Interviewer: What is the target?

Designer: Acylphosphatase-2, a small enzyme that hydrolyzes acyl phosphates.

Interviewer: These are the sequences, each numbered consecutively, with no antibody numbering scheme.

Target: MANLAKATGKLKSVDYEVFGRVQGVCFRMYTEDEARKLGVVGWVKNTRQGTVTGQVQGPEDKVNSMKAWLSRVGSPSSRIDRIDFNDEKEITKLQYNGFSTRY

Starting nanobody: QVQLAESGGGLVQAGGSLRLSCAASGRIAKIYGEGWFRQAPGKERDFVAGIMVETGSIYYADSVKGRFTITRDNYKNTLYLQMDSLKPEDTAVYYCKGVATDSITNKLEEVWGQGTLVTVSS

The predicted pose of the binder on its target:
């Protein structure tokens, strides 16, 4: 289960919340797509407050790539005003099997 | 620290083209993603285009799709924006943004360039 971490470095987990015009269906689809291309696991969800939240886990390099995606690039029809990253920490094993949208 | 420097801005007639460059330098361990933003006078800074370095994924704002092309030279750590069919509405200061790790601290940082002015006349 942690074999990817041994090949590519330590595993990280980070929570995120994205503010802006981000609840369009395209943003979550692009988020899932980029996460799967990178090989990170976790989830993405719209909130009642109009933000998008989630969690990303994977090798540190891949998590950094995903943070870059979340920080500066959204879907073609969205605008990101701000992103908060929280509870960033090293973990010993991945807690999800893939990357999914939660409702 | 990582530094970004934009170039290629200028005055161009509507319908014309410009190519912007953004060179990354300094204490770079790795660049994860880069993008172009623009800010017209009195307006908020808007996303234009972005590229994910590892995956090659490319994203455009709806307003520039089909007219602008983002590319990256991974060997030179240089980001480009080819701007075709320019409109007066494209007039703005264009900024390069990058997300990279500093080669000494290993911290992931967001970095902005100082901007390059593009003016599109009628």

Where is the site?

Designer: Mainly on the target's helices, around E34 to L38 and E60 to V73, with a neighboring loop and strand. Every structure here, and every gain, loss or tie, is a computed estimate, not a measurement.

Interviewer: The first candidate changes the binder's S to D at position 57 and Y to N at position 59. S57 hydrogen-bonds to the target's E34 and K37, while Y59 bonds to that E34 and rests against Y30 and W69. Does the pair damage the interface?

Designer: No, binding is predicted to hold, and the starting design remains our template, the best so far. D57 forms a salt bridge with the target's K37 but lies near the like-charged E34, and N59 only grazes G74 and P76. Gains and losses may cancel.

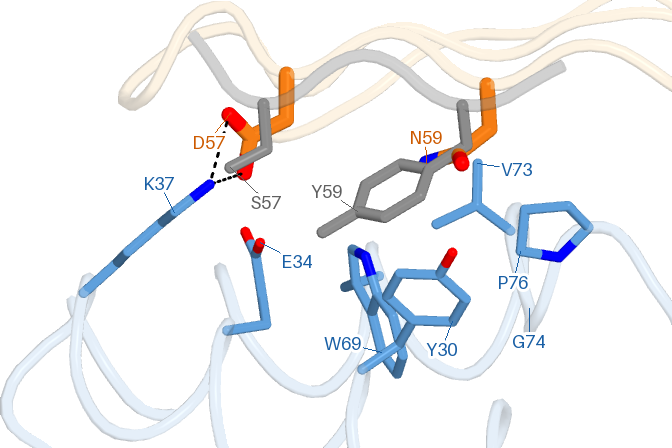
S to D at position 57 and Y to N at position 59, with old side chains gray, new ones orange and target residues, including E34, K37 and W69, blue. Dashes in these pictures mark polar contacts in a single prediction; the description keeps to bonds found in a majority of the models.

Interviewer: Take G to E at position 56, in CDR2, where the glycine has no steady target contact. Is that worse than the template?

Designer: No, they're predicted to be comparable. The glutamate finds no partner either, so the template stays.

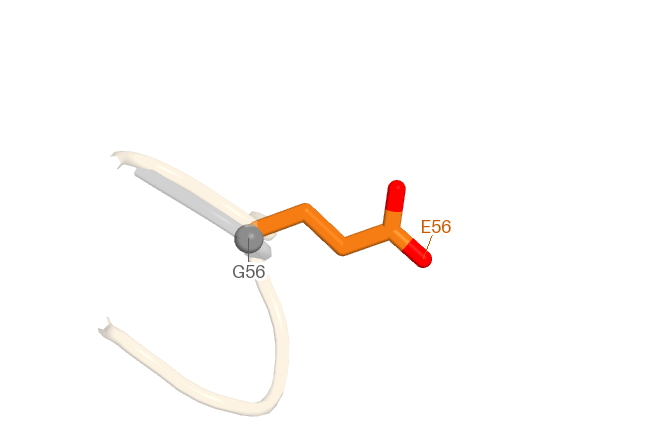
G to E at position 56, with no target residue close enough to draw.

Interviewer: The binder's G50 just brushes the target's V73. Could G to I at position 50 boost predicted binding?

Designer: No, it is predicted to reduce binding. Isoleucine does pack against V73, but the binder's D46 loses its salt bridge to the target's R79, and its K30 stops packing on D61. The bulk may shift how the nanobody sits.

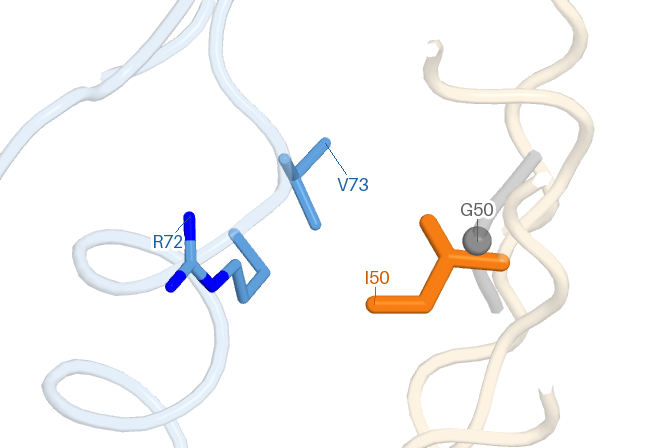
G to I at position 50, beside target R72 and V73.

Interviewer: Does I to L at position 51 harm the interface? That isoleucine makes no lasting contact.

Designer: No, predicted binding holds. A backbone hydrogen bond to the target's R72 appears, without enough benefit to replace the template.

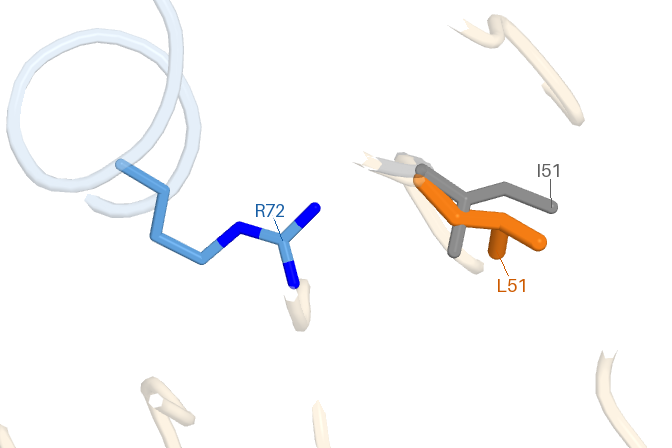
I to L at position 51, with target R72.

Interviewer: The binder's own E34, in CDR1, lightly touches the target's R72. Is E to W at position 34 worse?

Designer: No, the two are modelled as comparable, so nothing carries forward. Despite its size, tryptophan only skims the target's V73, presumably burying little surface.

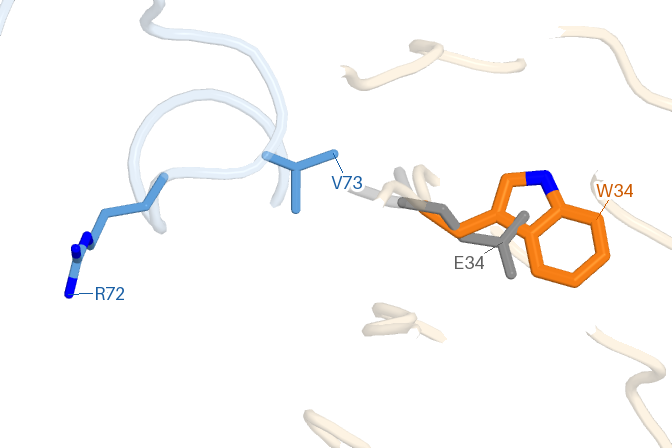
E to W at binder position 34, near target R72 and V73.

Interviewer: Could A to G at position 29, with K to I at position 97, strengthen predicted binding? A29 has no steady contact. K97, in CDR3, hydrogen-bonds to the backbone of the target's S71 and lies against R72.

Designer: Yes, it is expected to, and this becomes the template. G29 stays out of contact, I97 packs against R72, and the binder's E110 gains a salt bridge to that arginine, though two CDR2 hydrogen bonds go. Removing a positive charge beside R72 plausibly helps, but this candidate cannot separate the mutations.

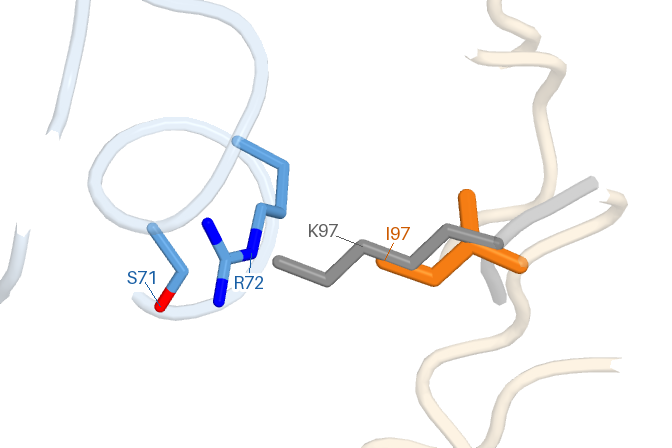
K to I at position 97, with target S71 and R72.

Interviewer: Now Y to N at position 32 and I to D at position 97. Y32 hydrogen-bonds to the target's D61 and N64 and packs on both and on S65, while I97 leans on R72. Does the interface suffer?

Designer: Yes, predicted binding suffers badly, and the pair is dropped. No reliable pose emerges, so there are no new contacts to read. Losing the well-connected tyrosine could be responsible, but so could the aspartate.

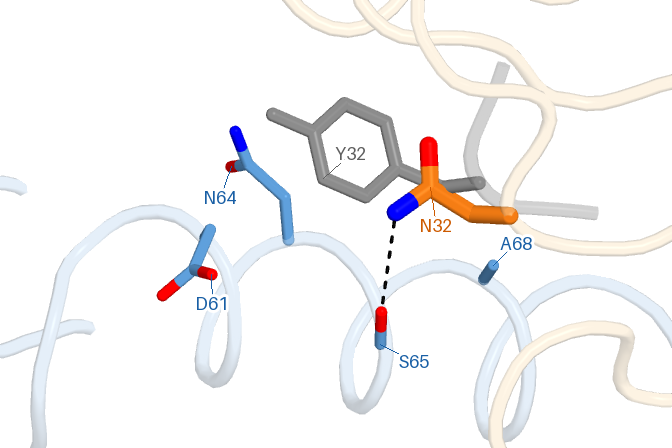
Y to N at position 32, with target D61, N64, S65 and A68.

Interviewer: What about I to S at position 97 alone, again replacing the isoleucine against R72? Is that worse?

Designer: No, they're comparable in the predictions, and isoleucine stays. Serine hardly reaches R72, which suggests that being rid of the lysine matters more than hydrophobic packing here.

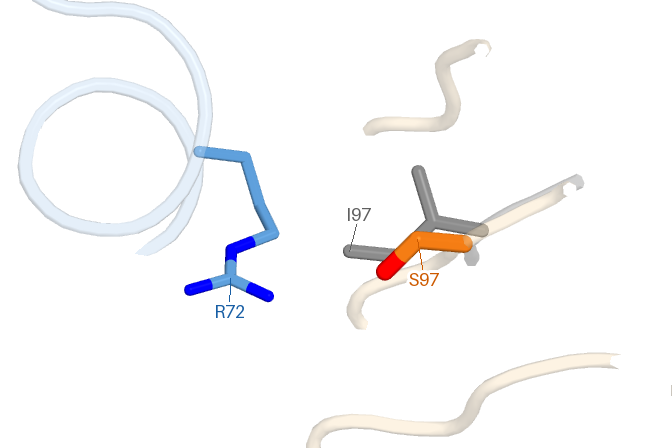
I to S at position 97, beside target R72.

Interviewer: The binder's E54, in CDR2, touches the target's L38 and forms a salt bridge with K62, but sits near D61. Could E to L at position 54 boost modelled binding?

Designer: Yes, a gain is predicted, giving a new template. Leucine packs against L38, D61 and S65. A nonpolar partner for L38 and relief from repulsion by D61 seem to outweigh the lost salt bridge.

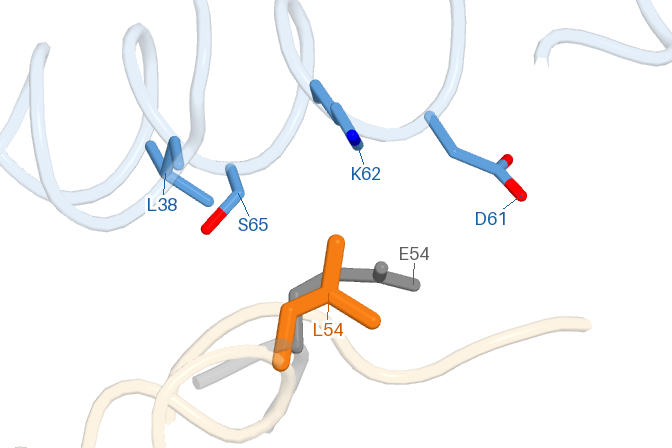
E to L at position 54, among target L38, D61, K62 and S65.

Interviewer: Consider T to K at position 55 and L to M at position 108. T55 rests on the target's K37 and L38, and L108, in CDR3, on N64 and K67. Do they damage the interface?

Designer: Yes, a large loss is predicted, so neither is kept. M108 retains the leucine's partners, but K55 touches only L38. The binder's L54 trades L38 for K62, and its S57 loses the bond to K37. Repulsion between K55 and the target's K37 is a plausible cause, though methionine isn't cleared.

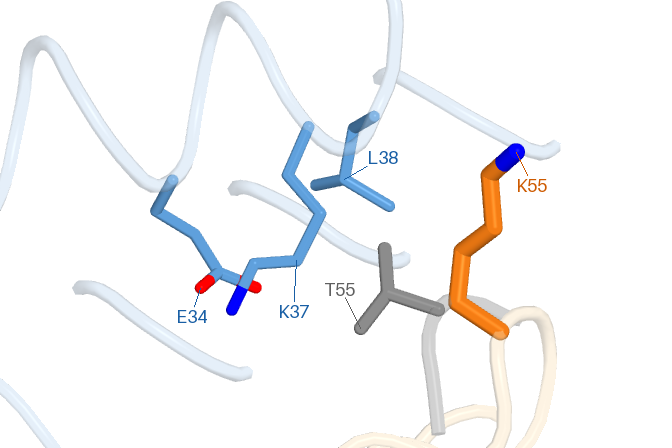
T to K at position 55, near target E34, K37 and L38.

Interviewer: The binder's Y59 now hydrogen-bonds to the target's E34 and packs on W69 and V73. Is Y to F at position 59 worse?

Designer: No, they're expected to bind comparably, and tyrosine stays. Phenylalanine keeps both packing contacts without the hydrogen bond, so the hydroxyl appears dispensable.

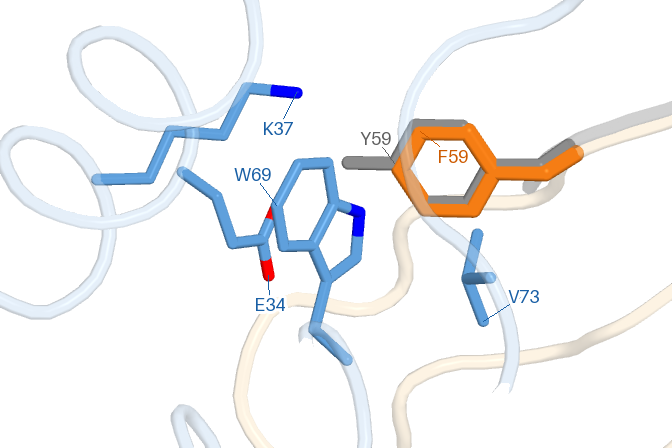
Y to F at position 59, with target E34, K37, W69 and V73.

Interviewer: Could G to A at position 29, restoring the original residue at a spot with no steady contact, improve predicted binding?

Designer: No, computed binding stays level, and glycine remains. Alanine makes no contact either. That points to position 97 as the source of the earlier paired gain.

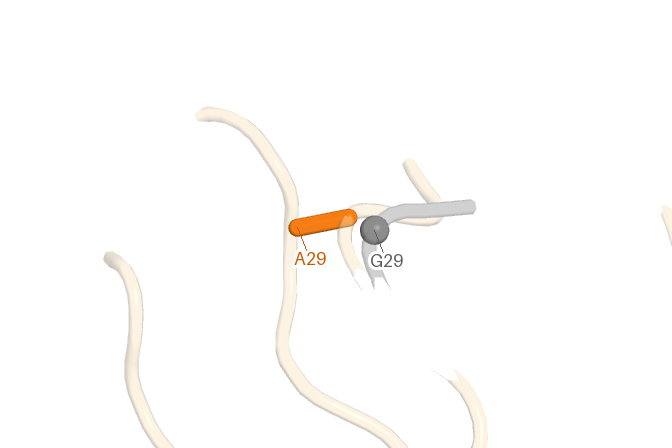
G to A at position 29, with no target residue near enough to draw.

Interviewer: Next come Y to E at position 59 and V to L at position 99. Y59 contacts the target's E34, W69 and V73, and V99 sits against A68. Do these hurt the interface?

Designer: Yes, binding is expected to suffer severely, and the template stands. The candidate has no trustworthy pose. Glutamate might repel the target's E34, or leucine might crowd A68, and the two effects can't be told apart.

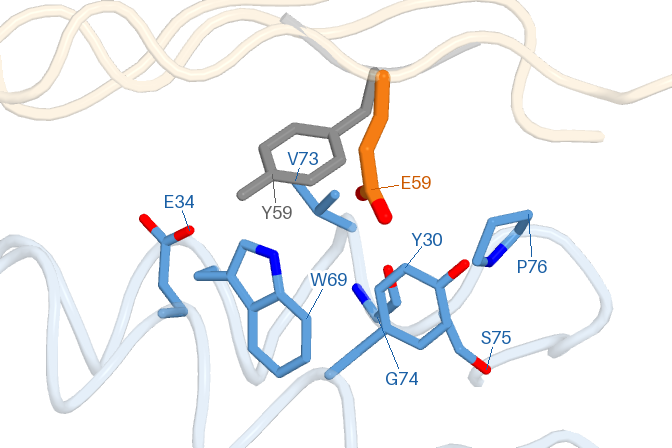
Y to E at position 59, laid onto the template's pose, with target residues including E34, W69 and V73.

Interviewer: Is Y to H at position 59 worse, replacing that same tyrosine against E34, W69 and V73?

Designer: Yes, it's predicted to be worse. Histidine keeps only V73. Losing W69 may matter, since phenylalanine kept it and held level. Yet asparagine also lost it and was tolerated alongside D57 in the starting design, so contacts don't fully explain this.

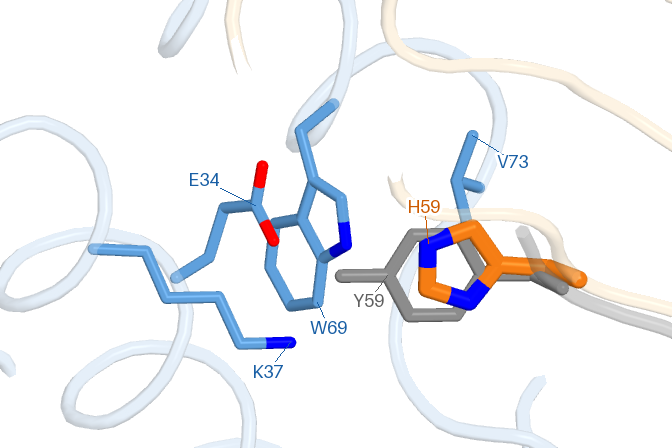
Y to H at position 59, with target E34, K37, W69 and V73.

Interviewer: The template's L54 packs on the target's L38, D61 and S65. Could L to V at position 54 boost predicted binding?

Designer: No, modelled binding weakens. Valine touches K62 and S65 but loses L38 and D61. Being nonpolar seems insufficient without leucine's reach.

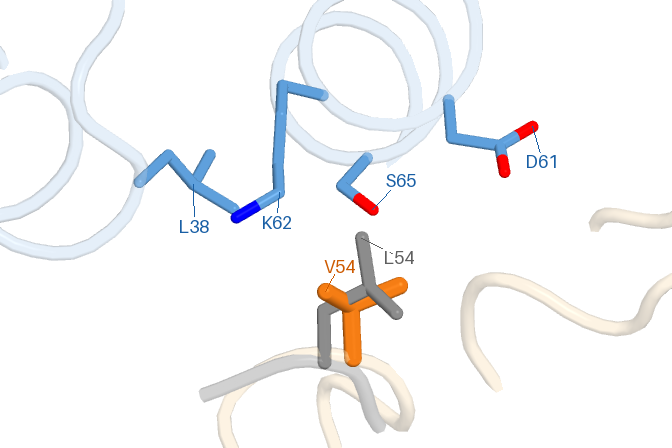
L to V at position 54, among target L38, D61, K62 and S65.

Interviewer: The binder's G33, in CDR1, has no steady contact. Does G to M at position 33 damage the interface?

Designer: No, it is predicted to benefit binding, and it becomes the template. Methionine packs against the target's V73, perhaps filling space that glycine leaves empty. The binder also gains contacts from L54 to K62, Y59 to K37, and its framework D62 to P76.

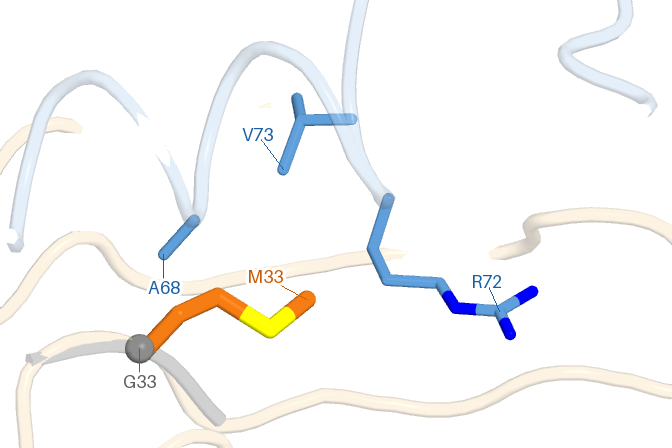
G to M at position 33, with target A68, R72 and V73.

Interviewer: Which design is best overall?

Designer: That one, combining A to G at position 29, G to M at position 33, E to L at position 54 and K to I at position 97. It is predicted to bind far better than the start, with a confidently modelled interface.

Final nanobody: QVQLAESGGGLVQAGGSLRLSCAASGRIGKIYMEGWFRQAPGKERDFVAGIMVLTGSIYYADSVKGRFTITRDNYKNTLYLQMDSLKPEDTAVYYCIGVATDSITNKLEEVWGQGTLVTVSS

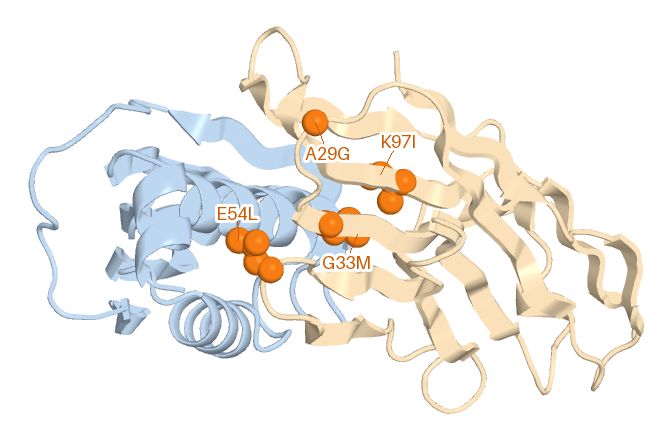
The whole final complex, with the target pale blue, the binder pale orange and side chains that differ from the start as orange spheres.

Interviewer: So what does this target want from a binder?

Designer: The predictions favor nonpolar side chains with enough reach: leucine at binder position 54 against the target's L38, and methionine at 33 against V73. They favor an uncharged residue at 97, beside the target's R72, which pairs with the binder's E110 and is flanked by framework F37 and W112. At 59, tyrosine or phenylalanine covers W69 and V73.

The modelled interface also rests on the binder's K30 and Y32 at the target's D61 and N64, M52 and V99 at A68, and T55 and S57 at K37, though none of these is tested by a lone mutation. Positions 29 and 56, out of contact, make little difference.

The predictions disfavor isoleucine at 50, valine at 54 and histidine at 59. They also caution against like charges near the target's D61 and R72 and, less certainly, near its E34 and K37. An added contact alone is no assurance of stronger predicted binding.